# Changing an antibody Fv against a bacterial plasmid stabilization protein

Target, a bacterial plasmid stabilization protein: MAKYRVAFSDRAKKEMLSLSEETFNRIAEGCKRLEENPIPDGKHIKKLKGYESLFRLRVGDYRIVFHWKGSEVNIATILTRQDFGKKY

Starting Fv, with heavy chain (HC) and light chain (LC) each numbered sequentially: VH: QVQLVESGGGVVQPGRSLRLSCAASGFSISDYDMHWVRQAPGKGLEWVALISYSGSEKYYADSVKGRFTISRDNSKNTVYLQVNTLRAEDTALYYCARAFSIFSDLLPNVLKYWGQGTLVTVSS VL: QSVLTQPPSVSAAPGQMVTISCSGSSSNIDIDSVSWYQHLPGTAPKLLIYDANRRPSGIPDRFSGSKSGTSVTLGITGLQTGDEADYYCGTSVDSSSPIVFGGGTKLTVL

In silico complex, binder last:
């Protein structure tokens, strides 16, 4: 059984559905790993400074911004590396 | 490469039972919702049953509810459909299909991969 | 009972274009999540379009999906004889609901 529950915001769902099938699958597989381990490793998963419970997962050229609290992981938005850098 | 192979079809009399199998390869059935869809001769596609990736949820078409049971064996990477109390209208080619997304809430009930089907003929 | 309506058949010559409509009869049918399937006789059905207008990898761009009001449309351009098949739309109202398929459309390429 998964240790954490991963859910997608309405915004993140729309963003995922705008992607090619290949990119959709790669990001979905990356997000699936958060069900077992959302802990920051300084590489693929980082905590975002200045935010209480906000993190990002790196999958190729994409950054998946998620909230993590207790056993709940909520995918907030899917951004390109460039757009992520502008906002965070 | 993703592949689904159905088996267990045959010719049977009304009131009898069969167990259909769907052997999967190229992915783990523990990660995806799995479906059965059938097509009666000269008719369109009809959804039959679904088992969630965790096995915790099972759903059935009204036409088969109470008579059919979907199940899975993750160790054999195989999905089953127990088809009981068969009627003439259950005559169909039965397909196994895998959901598109590893997260069912992203693209619920979109069927990406299908097998070639197994034929069930209910005849007196 | 089917809540998705498709024309029973369409036809056109090779190189031409056809459209196949799929319309819901109920407000609780999600036409934004409609998928299209191609079913060539003797083969497995094949996903052509998902989420109304997205193509899976390997589907040529002469297959397209669009929506208008309460219906969605599959478009096929540059018709080939190999496109002769049955075409089904399908959708569900949510992840816990059964899939509803349209009645199917037989495409003949003359």
């Amino acid at each position: 059984m998964a240790k954490y529950r991963v859910a997608f915001s309405d915004r993140a769902k729309k963003e995922m559905l705008s992607l090619s099938e290949e990119t959709f699958n790669r990001i979905a597989e990356g997000c699936k790993r958060l069900e077992e381990n959302p802990i920051p490793d300084g590489k693929h998963i980082k905590k975002l400074k200045g935010y209480e419970s906000l993190f990002r997962l790196r999958v190729g050229d994409y950054r998946i911004v998620f909230h993590w609290k207790g056993s709940e992981v909520n995918i907030a938005t899917i951004l390109t590396r460039q757009d992520f850098g502008k906002k965070y | 490469q993703v592949q689904l192979v159905e088996s267990g079809g045959g010719v049977v009399q009304p009131g009898r039972s069969l167990r259909l199998s769907c052997a999967a390869s190229g992915f783990s059935i523990s990660d995806y919702d799995m479906h059965w869809v059938r097509q009666a001769p000269g008719k369109g596609l009809e959804w039959v049953a679904l088992i969630s990736y965790s096995g915790s949820e099972k759903y059935y078409a009204d036409s088969v509810k109470g008579r059919f049971t979907i199940s899975r064996d993750n160790s054999k990477n195989t999905v089953y459909l127990q088809v009981n109390t068969l009627r003439a209208e259950d005559t169909a080619l039965y397909y196994c299909a895998r959901a598109f997304s590893i997260f069912s809430d992203l693209l619920p009930n979109v069927l990406k991969y299908w097998g070639q089907g197994t034929l069930v003929t209910v005849s007196s | 009972q089917s809540v998705l309506t498709q024309p029973p058949s369409v036809s056109a010559a090779p190189g031409q274009m056809v459209t196949i409509s799929c319309s819901g009869s109920s407000s609780n049918i999600d036409i934004d999540s409609v998928s299209w399937y191609q079913h060539l006789p003797g083969t497995a059905p094949k996903l052509l379009i998902y989420d109304a207008n997205r193509r899976p990898s390997g589907i040529p761009d002469r297959f397209s999906g669009s929506k208008s009001g309460t219906s969605v449309t599959l478009g096929i351009t540059g018709l080939q004889t190999g496109d002769e098949a049955d075409y089904y739309c399908g959708t569900s109202v949510d992840s816990s609901s059964p899939i509803v398929f349209g009645g199917g459309t037989k495409l003949t390429v003359l």

However plausible they look, all structures and binding effects here are predictions, not measurements.

## HC Asp105Ser + HC Pro108Lys + LC Ser57Thr

The model estimates that this mutant boosts binding, so it becomes the working design. In CDR-H3, HC Asp105 rests against target Lys13, whereas serine only grazes Lys13 and Phe8. HC 108 has no lasting target contact with either side chain, and LC 57, in CDR-L2, keeps its backbone hydrogen bond to target Glu21. HC Leu107 even loses touch with target Phe24.

These contacts don't explain the gain. Removing a proline may let the loop settle differently, but that is a guess.

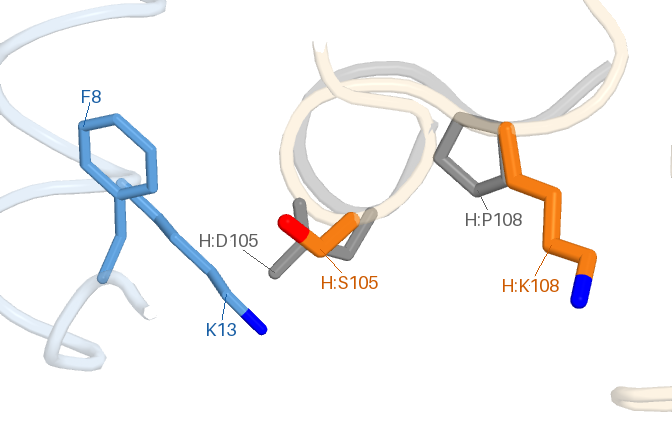
HC Asp105Ser + HC Pro108Lys near target Phe8 and Lys13, with old side chains gray, new ones orange and target residues blue. The close-ups each come from a single predicted structure, whose polar contacts are dashed; the text counts only contacts that most of the models share.

## HC Lys112Arg

Following HC Lys112Arg, the complex is predicted to be more stable, and the change is kept. Both side chains form a salt bridge from CDR-H3 to target Glu21, but arginine also lies against that residue. LC Thr57 gains a further hydrogen bond to it as well. The broad, flat guanidinium group probably fits the glutamate more snugly than lysine's small amine.

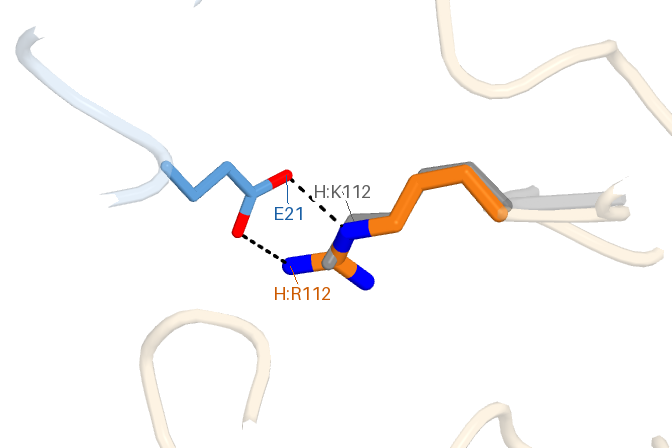
HC Lys112Arg beside target Glu21.

## HC Tyr53Arg + LC Arg54Asn

The computed verdict on this mutant is an improved binder, and both changes join the working design. In CDR-H2, HC Tyr53 only brushes target Lys32, while arginine makes a salt bridge to target Glu35. Nearby, HC Asp31 in CDR-H1 now meets and pairs with target Lys32, and HC Phe103 reaches Glu35.

In CDR-L2, LC Arg54 hydrogen-bonds to the backbone of target Leu17, Ser18 and Leu19 and leans on Ser18. The shorter asparagine keeps only the Leu17 bond. The new charge pairs plausibly outweigh that loss, though neither change is tested alone.

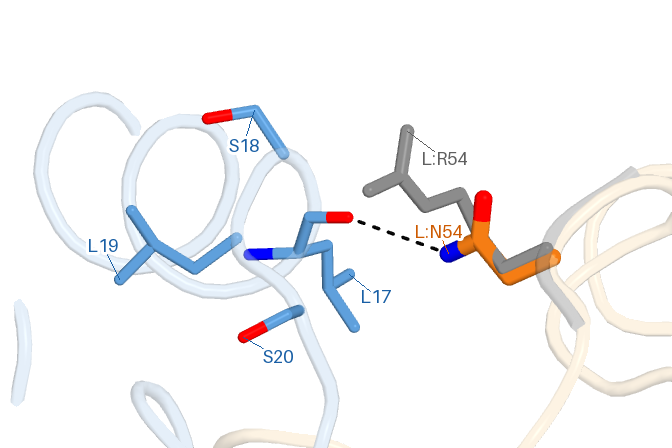
LC Arg54Asn beside target Leu17, Ser18, Leu19 and Ser20.

## HC Ser54Ile

Against the working design, HC Ser54Ile roughly ties on predicted affinity and is not adopted. This CDR-H2 serine makes no consistent target contact, and isoleucine just skims target Glu35. A greasy side chain at the rim, next to a carboxylate, likely has little to bury.

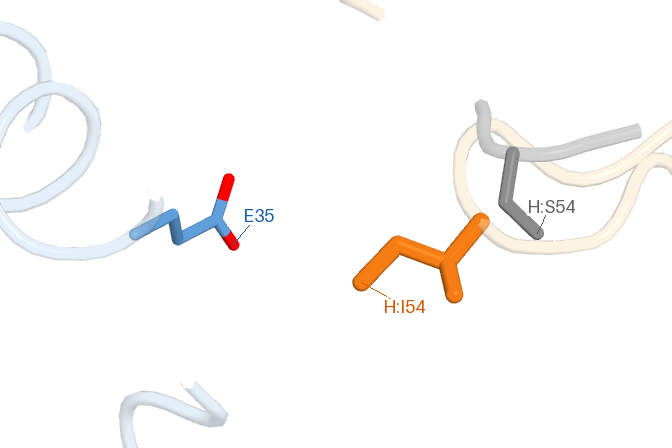
HC Ser54Ile near target Glu35.

## HC Phe103Tyr

Per the model, binding after HC Phe103Tyr moves neither up nor down, so phenylalanine stays. Its CDR-H3 ring nestles among target Val6, Phe8, Ala28, Cys31, Lys32 and Glu35. Tyrosine keeps most of this, trading close contact with Lys32 for hydrogen bonds to the Lys32 backbone and to Glu35.

HC Asp31, meanwhile, sits less snugly on target Lys32 and approaches the like-charged Glu29. That, plus the cost of stripping water from a hydroxyl, may cancel the new bonds.

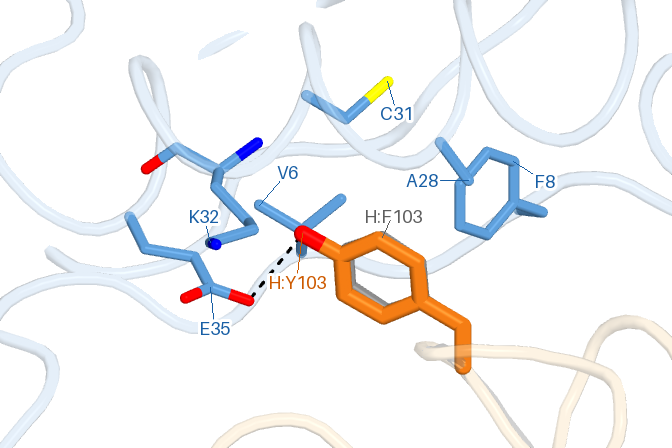
HC Phe103Tyr among target Val6, Phe8, Ala28, Cys31, Lys32 and Glu35.

## HC Ser101Phe + HC Ile102Val

Under this pair of CDR-H3 changes, predicted affinity drops sharply, and both are discarded. HC Ser101 sits against target Phe24, and phenylalanine extends to Ala28 too. HC Ile102 spans target Ala28, Glu29 and Lys32, but the shorter valine holds only Lys32. The ring may crowd the helix face, the valine may cover too little of it, or both.

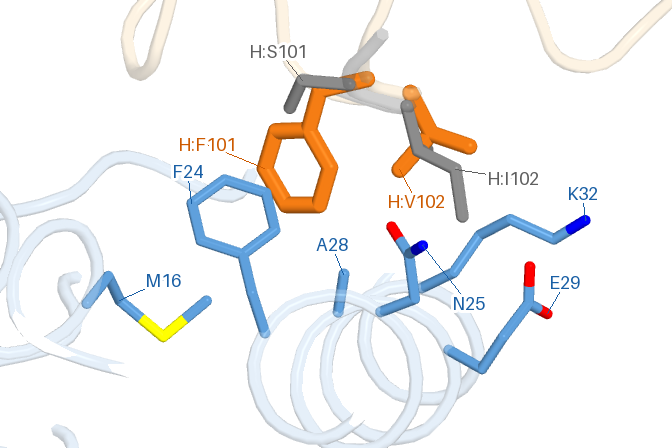
HC Ser101Phe + HC Ile102Val facing target Phe24, Ala28, Glu29 and Lys32.

## HC Arg53Lys + HC Leu107Phe + LC Asp51Tyr

The model estimates that this mutant weakens binding, so it is dropped. HC Lys53 preserves the salt bridge to target Glu35. In CDR-H3, HC Phe107 adds target Phe24 to leucine's Leu17 contact, and in CDR-L2, LC Tyr51 touches Leu17 as aspartate does.

What goes missing is LC Asn54's hydrogen bond to the target Leu17 backbone. Bulky rings around that leucine may nudge the light chain out of position.

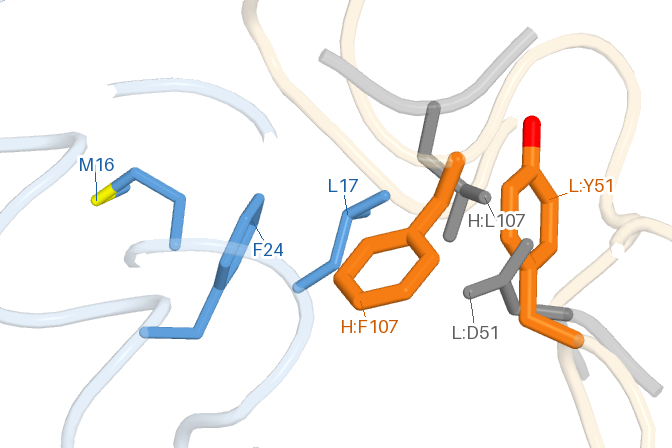
HC Leu107Phe + LC Asp51Tyr around target Met16, Leu17 and Phe24.

## HC Ile102Asp

With HC Ile102Asp, the modelled complex is less stable, and isoleucine is retained. Aspartate still touches target Lys32, but gives up isoleucine's fit against Ala28 and Glu29 and puts a negative charge close to Glu29. Lost nonpolar contact and repulsion are the likely costs. A nearby lysine is apparently not enough to make an acid welcome.

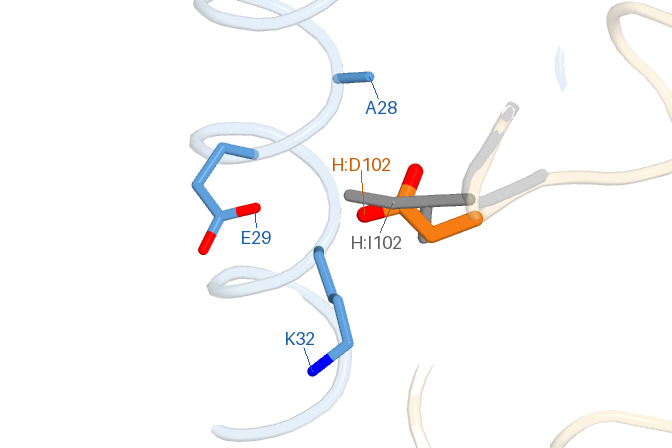
HC Ile102Asp beside target Ala28, Glu29 and Lys32.

## HC Arg53Thr + HC Leu106Ala + HC Arg112Ile

This mutant is predicted to be a severely impaired binder and is set aside. The model cannot place it reliably on the target, so only the old contacts can be read. The arginines pair with target Glu35 and Glu21, while HC Leu106 in CDR-H3 fits among target Phe8, Lys13, Met16 and Phe24. Removing those charges while hollowing out a hydrophobic contact probably costs too much, though the shares are unknown.

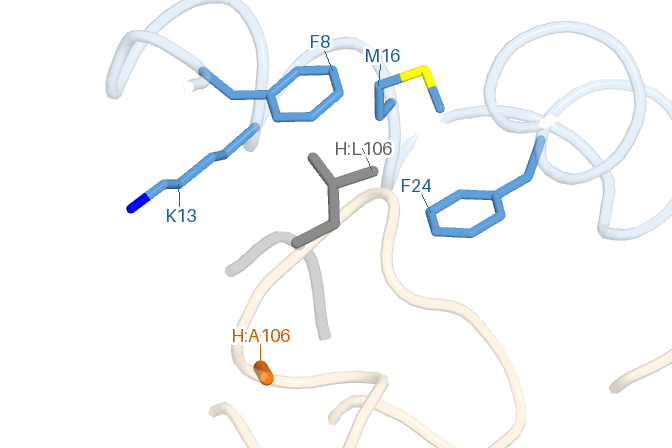
HC Leu106Ala, laid onto the earlier design's pose, near target Phe8, Lys13, Met16 and Phe24.

## HC Phe100Ile + HC Leu106Phe + HC Leu107Ile

Compared with the working design, this CDR-H3 mutant loses heavily on computed affinity and is not kept. HC Phe100 lies against target Glu21 and Phe24, whereas isoleucine reaches only Phe24. HC Phe106 adds target Leu17 to leucine's contacts, and HC Ile107 adds Phe24.

However, HC Ser101 comes off target Phe24, and LC Asn54 loses its Leu17 backbone bond. All the new side chains are hydrophobic, so the trouble is presumably shape.

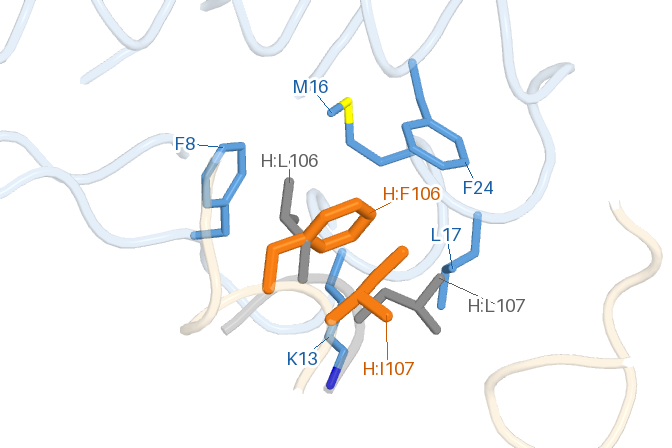
HC Leu106Phe + HC Leu107Ile against target Phe8, Lys13, Met16, Leu17 and Phe24.

## HC Ser105Asp + HC Arg112Lys

Predicted binding stays about level after these reversions, and the working design stands. HC Asp105 replaces serine's glancing contacts with a hydrogen bond to the target Phe8 backbone. HC Lys112 keeps the salt bridge to target Glu21 but not arginine's close fit, and LC Thr57 loses its extra bond there. Since arginine beats lysine as a lone change, the aspartate may be compensating.

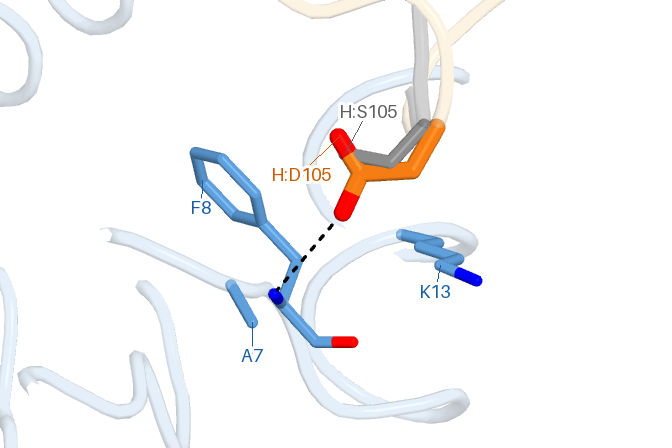
HC Ser105Asp near target Ala7, Phe8 and Lys13.

## HC Ser101Trp + HC Ile102Phe + LC Thr57Tyr

Under these changes, modelled affinity falls steeply, and none is carried forward. HC Trp101 spreads beyond target Phe24 to Phe8, Met16 and Ala28, and HC Phe102 touches the same residues as isoleucine. But HC Phe103 loses target Ala28, and LC Tyr57 holds target Glu21 only through its backbone. The added bulk may unseat the loop; touching more of the target need not mean fitting it better.

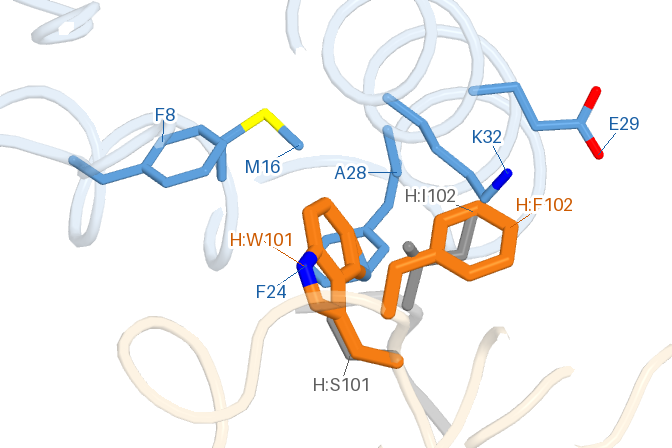
HC Ser101Trp + HC Ile102Phe against target Phe8, Met16, Phe24, Ala28, Glu29 and Lys32.

## LC Thr57Ser

The model estimates that LC Thr57Ser leaves binding essentially unchanged, so threonine remains. Serine makes the same backbone and side-chain hydrogen bonds to target Glu21, suggesting the methyl group is dispensable. It also makes LC Ser57Thr an unlikely source of the first mutant's gain.

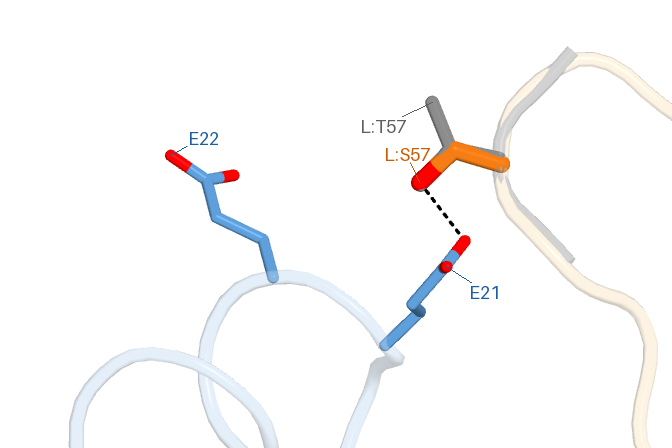
LC Thr57Ser beside target Glu21 and Glu22.

## HC Arg112Glu

Following HC Arg112Glu, the complex is expected to be less stable, so arginine stays. The salt bridge and close fit with target Glu21 give way to neighbouring negative charges. Taken with the lysine mutants, this points to a real preference in the model for positive charge here.

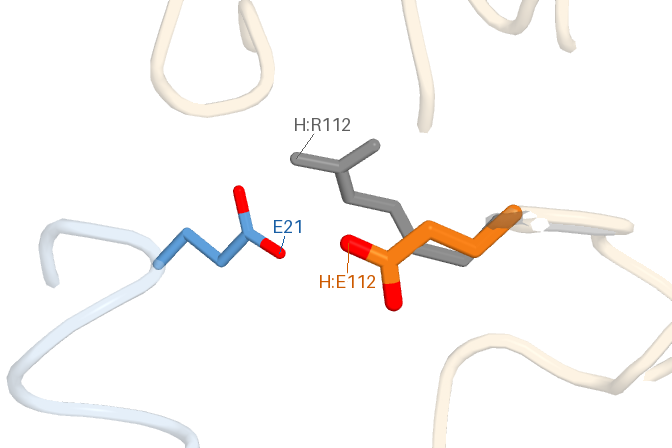
HC Arg112Glu beside target Glu21.

## HC Asp31Leu + HC Ser101Tyr + HC Phe103Val

The predicted verdict is a much poorer binder, with no trustworthy docked structure, and the mutant is dropped. Leucine cannot reproduce HC Asp31's salt bridge to target Lys32. Valine is probably too small for HC Phe103's site around target Val6, Phe8 and Cys31, and tyrosine again puts a ring where HC Ser101 meets target Phe24. Any of these could contribute.

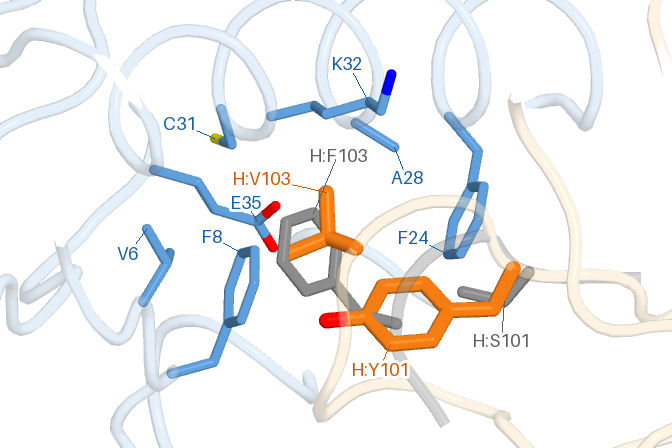
HC Ser101Tyr + HC Phe103Val near target Val6, Phe8, Phe24, Ala28, Cys31, Lys32 and Glu35.

## HC Arg53Tyr + HC Ser105Asp + LC Thr57Ser

Against the working design, this mutant loses on predicted affinity and is not adopted. HC Tyr53 swaps the salt bridge to target Glu35 for a faint touch on Lys32. HC Asp31 also lets go of target Lys32, and HC Phe103 of Glu35.

HC Asp105 grazes target Phe8 and Lys13 as serine does, and LC Ser57 keeps its bonds to target Glu21. Both appear in earlier ties, so losing HC Arg53 is the likeliest cause.

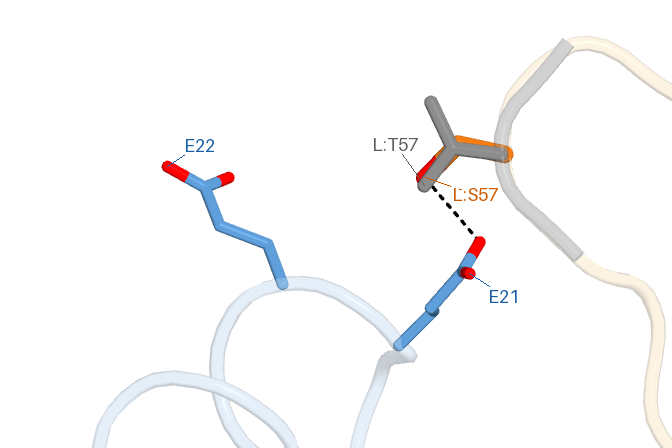
LC Thr57Ser near target Glu21 and Glu22.

## The resulting design and what the target favors

The best design is HC Tyr53Arg + HC Asp105Ser + HC Pro108Lys + HC Lys112Arg + LC Arg54Asn + LC Ser57Thr. It is predicted to bind far better than the start, with a confidently modelled interface.

Final sequence: VH: QVQLVESGGGVVQPGRSLRLSCAASGFSISDYDMHWVRQAPGKGLEWVALISRSGSEKYYADSVKGRFTISRDNSKNTVYLQVNTLRAEDTALYYCARAFSIFSSLLKNVLRYWGQGTLVTVSS VL: QSVLTQPPSVSAAPGQMVTISCSGSSSNIDIDSVSWYQHLPGTAPKLLIYDANNRPTGIPDRFSGSKSGTSVTLGITGLQTGDEADYYCGTSVDSSSPIVFGGGTKLTVL

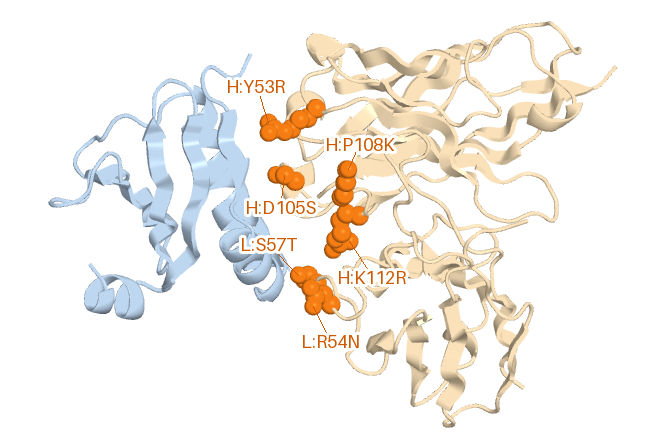
The whole final complex, with the target pale blue, the binder pale orange and side chains that differ from the start as orange spheres.

The predictions favor a closely fitted, mostly hydrophobic CDR-H3. That means HC Phe100 on target Glu21 and Phe24, HC Ile102 along Ala28 to Lys32, and phenylalanine or tyrosine at HC 103 against Val6, Phe8 and Cys31. Leucines at HC 106 and 107 cover target Phe8, Met16, Phe24 and Leu17. HC 101 seems best kept small: every mutant with a ring there fares far worse, though always alongside other changes.

Around that core, they favor complementary charges: HC Arg53 for target Glu35, HC Arg112 for Glu21 and HC Asp31 for Lys32. CDR-L2 adds hydrogen bonds, from LC Asn54 to the target Leu17 backbone and from serine or threonine at LC 57 to Glu21. HC 54 and 105 appear more forgiving.

They argue against acids at HC 102 or 112, which face target glutamates, against stripping several anchors at once, and against adding bulk that disturbs contacts already in place.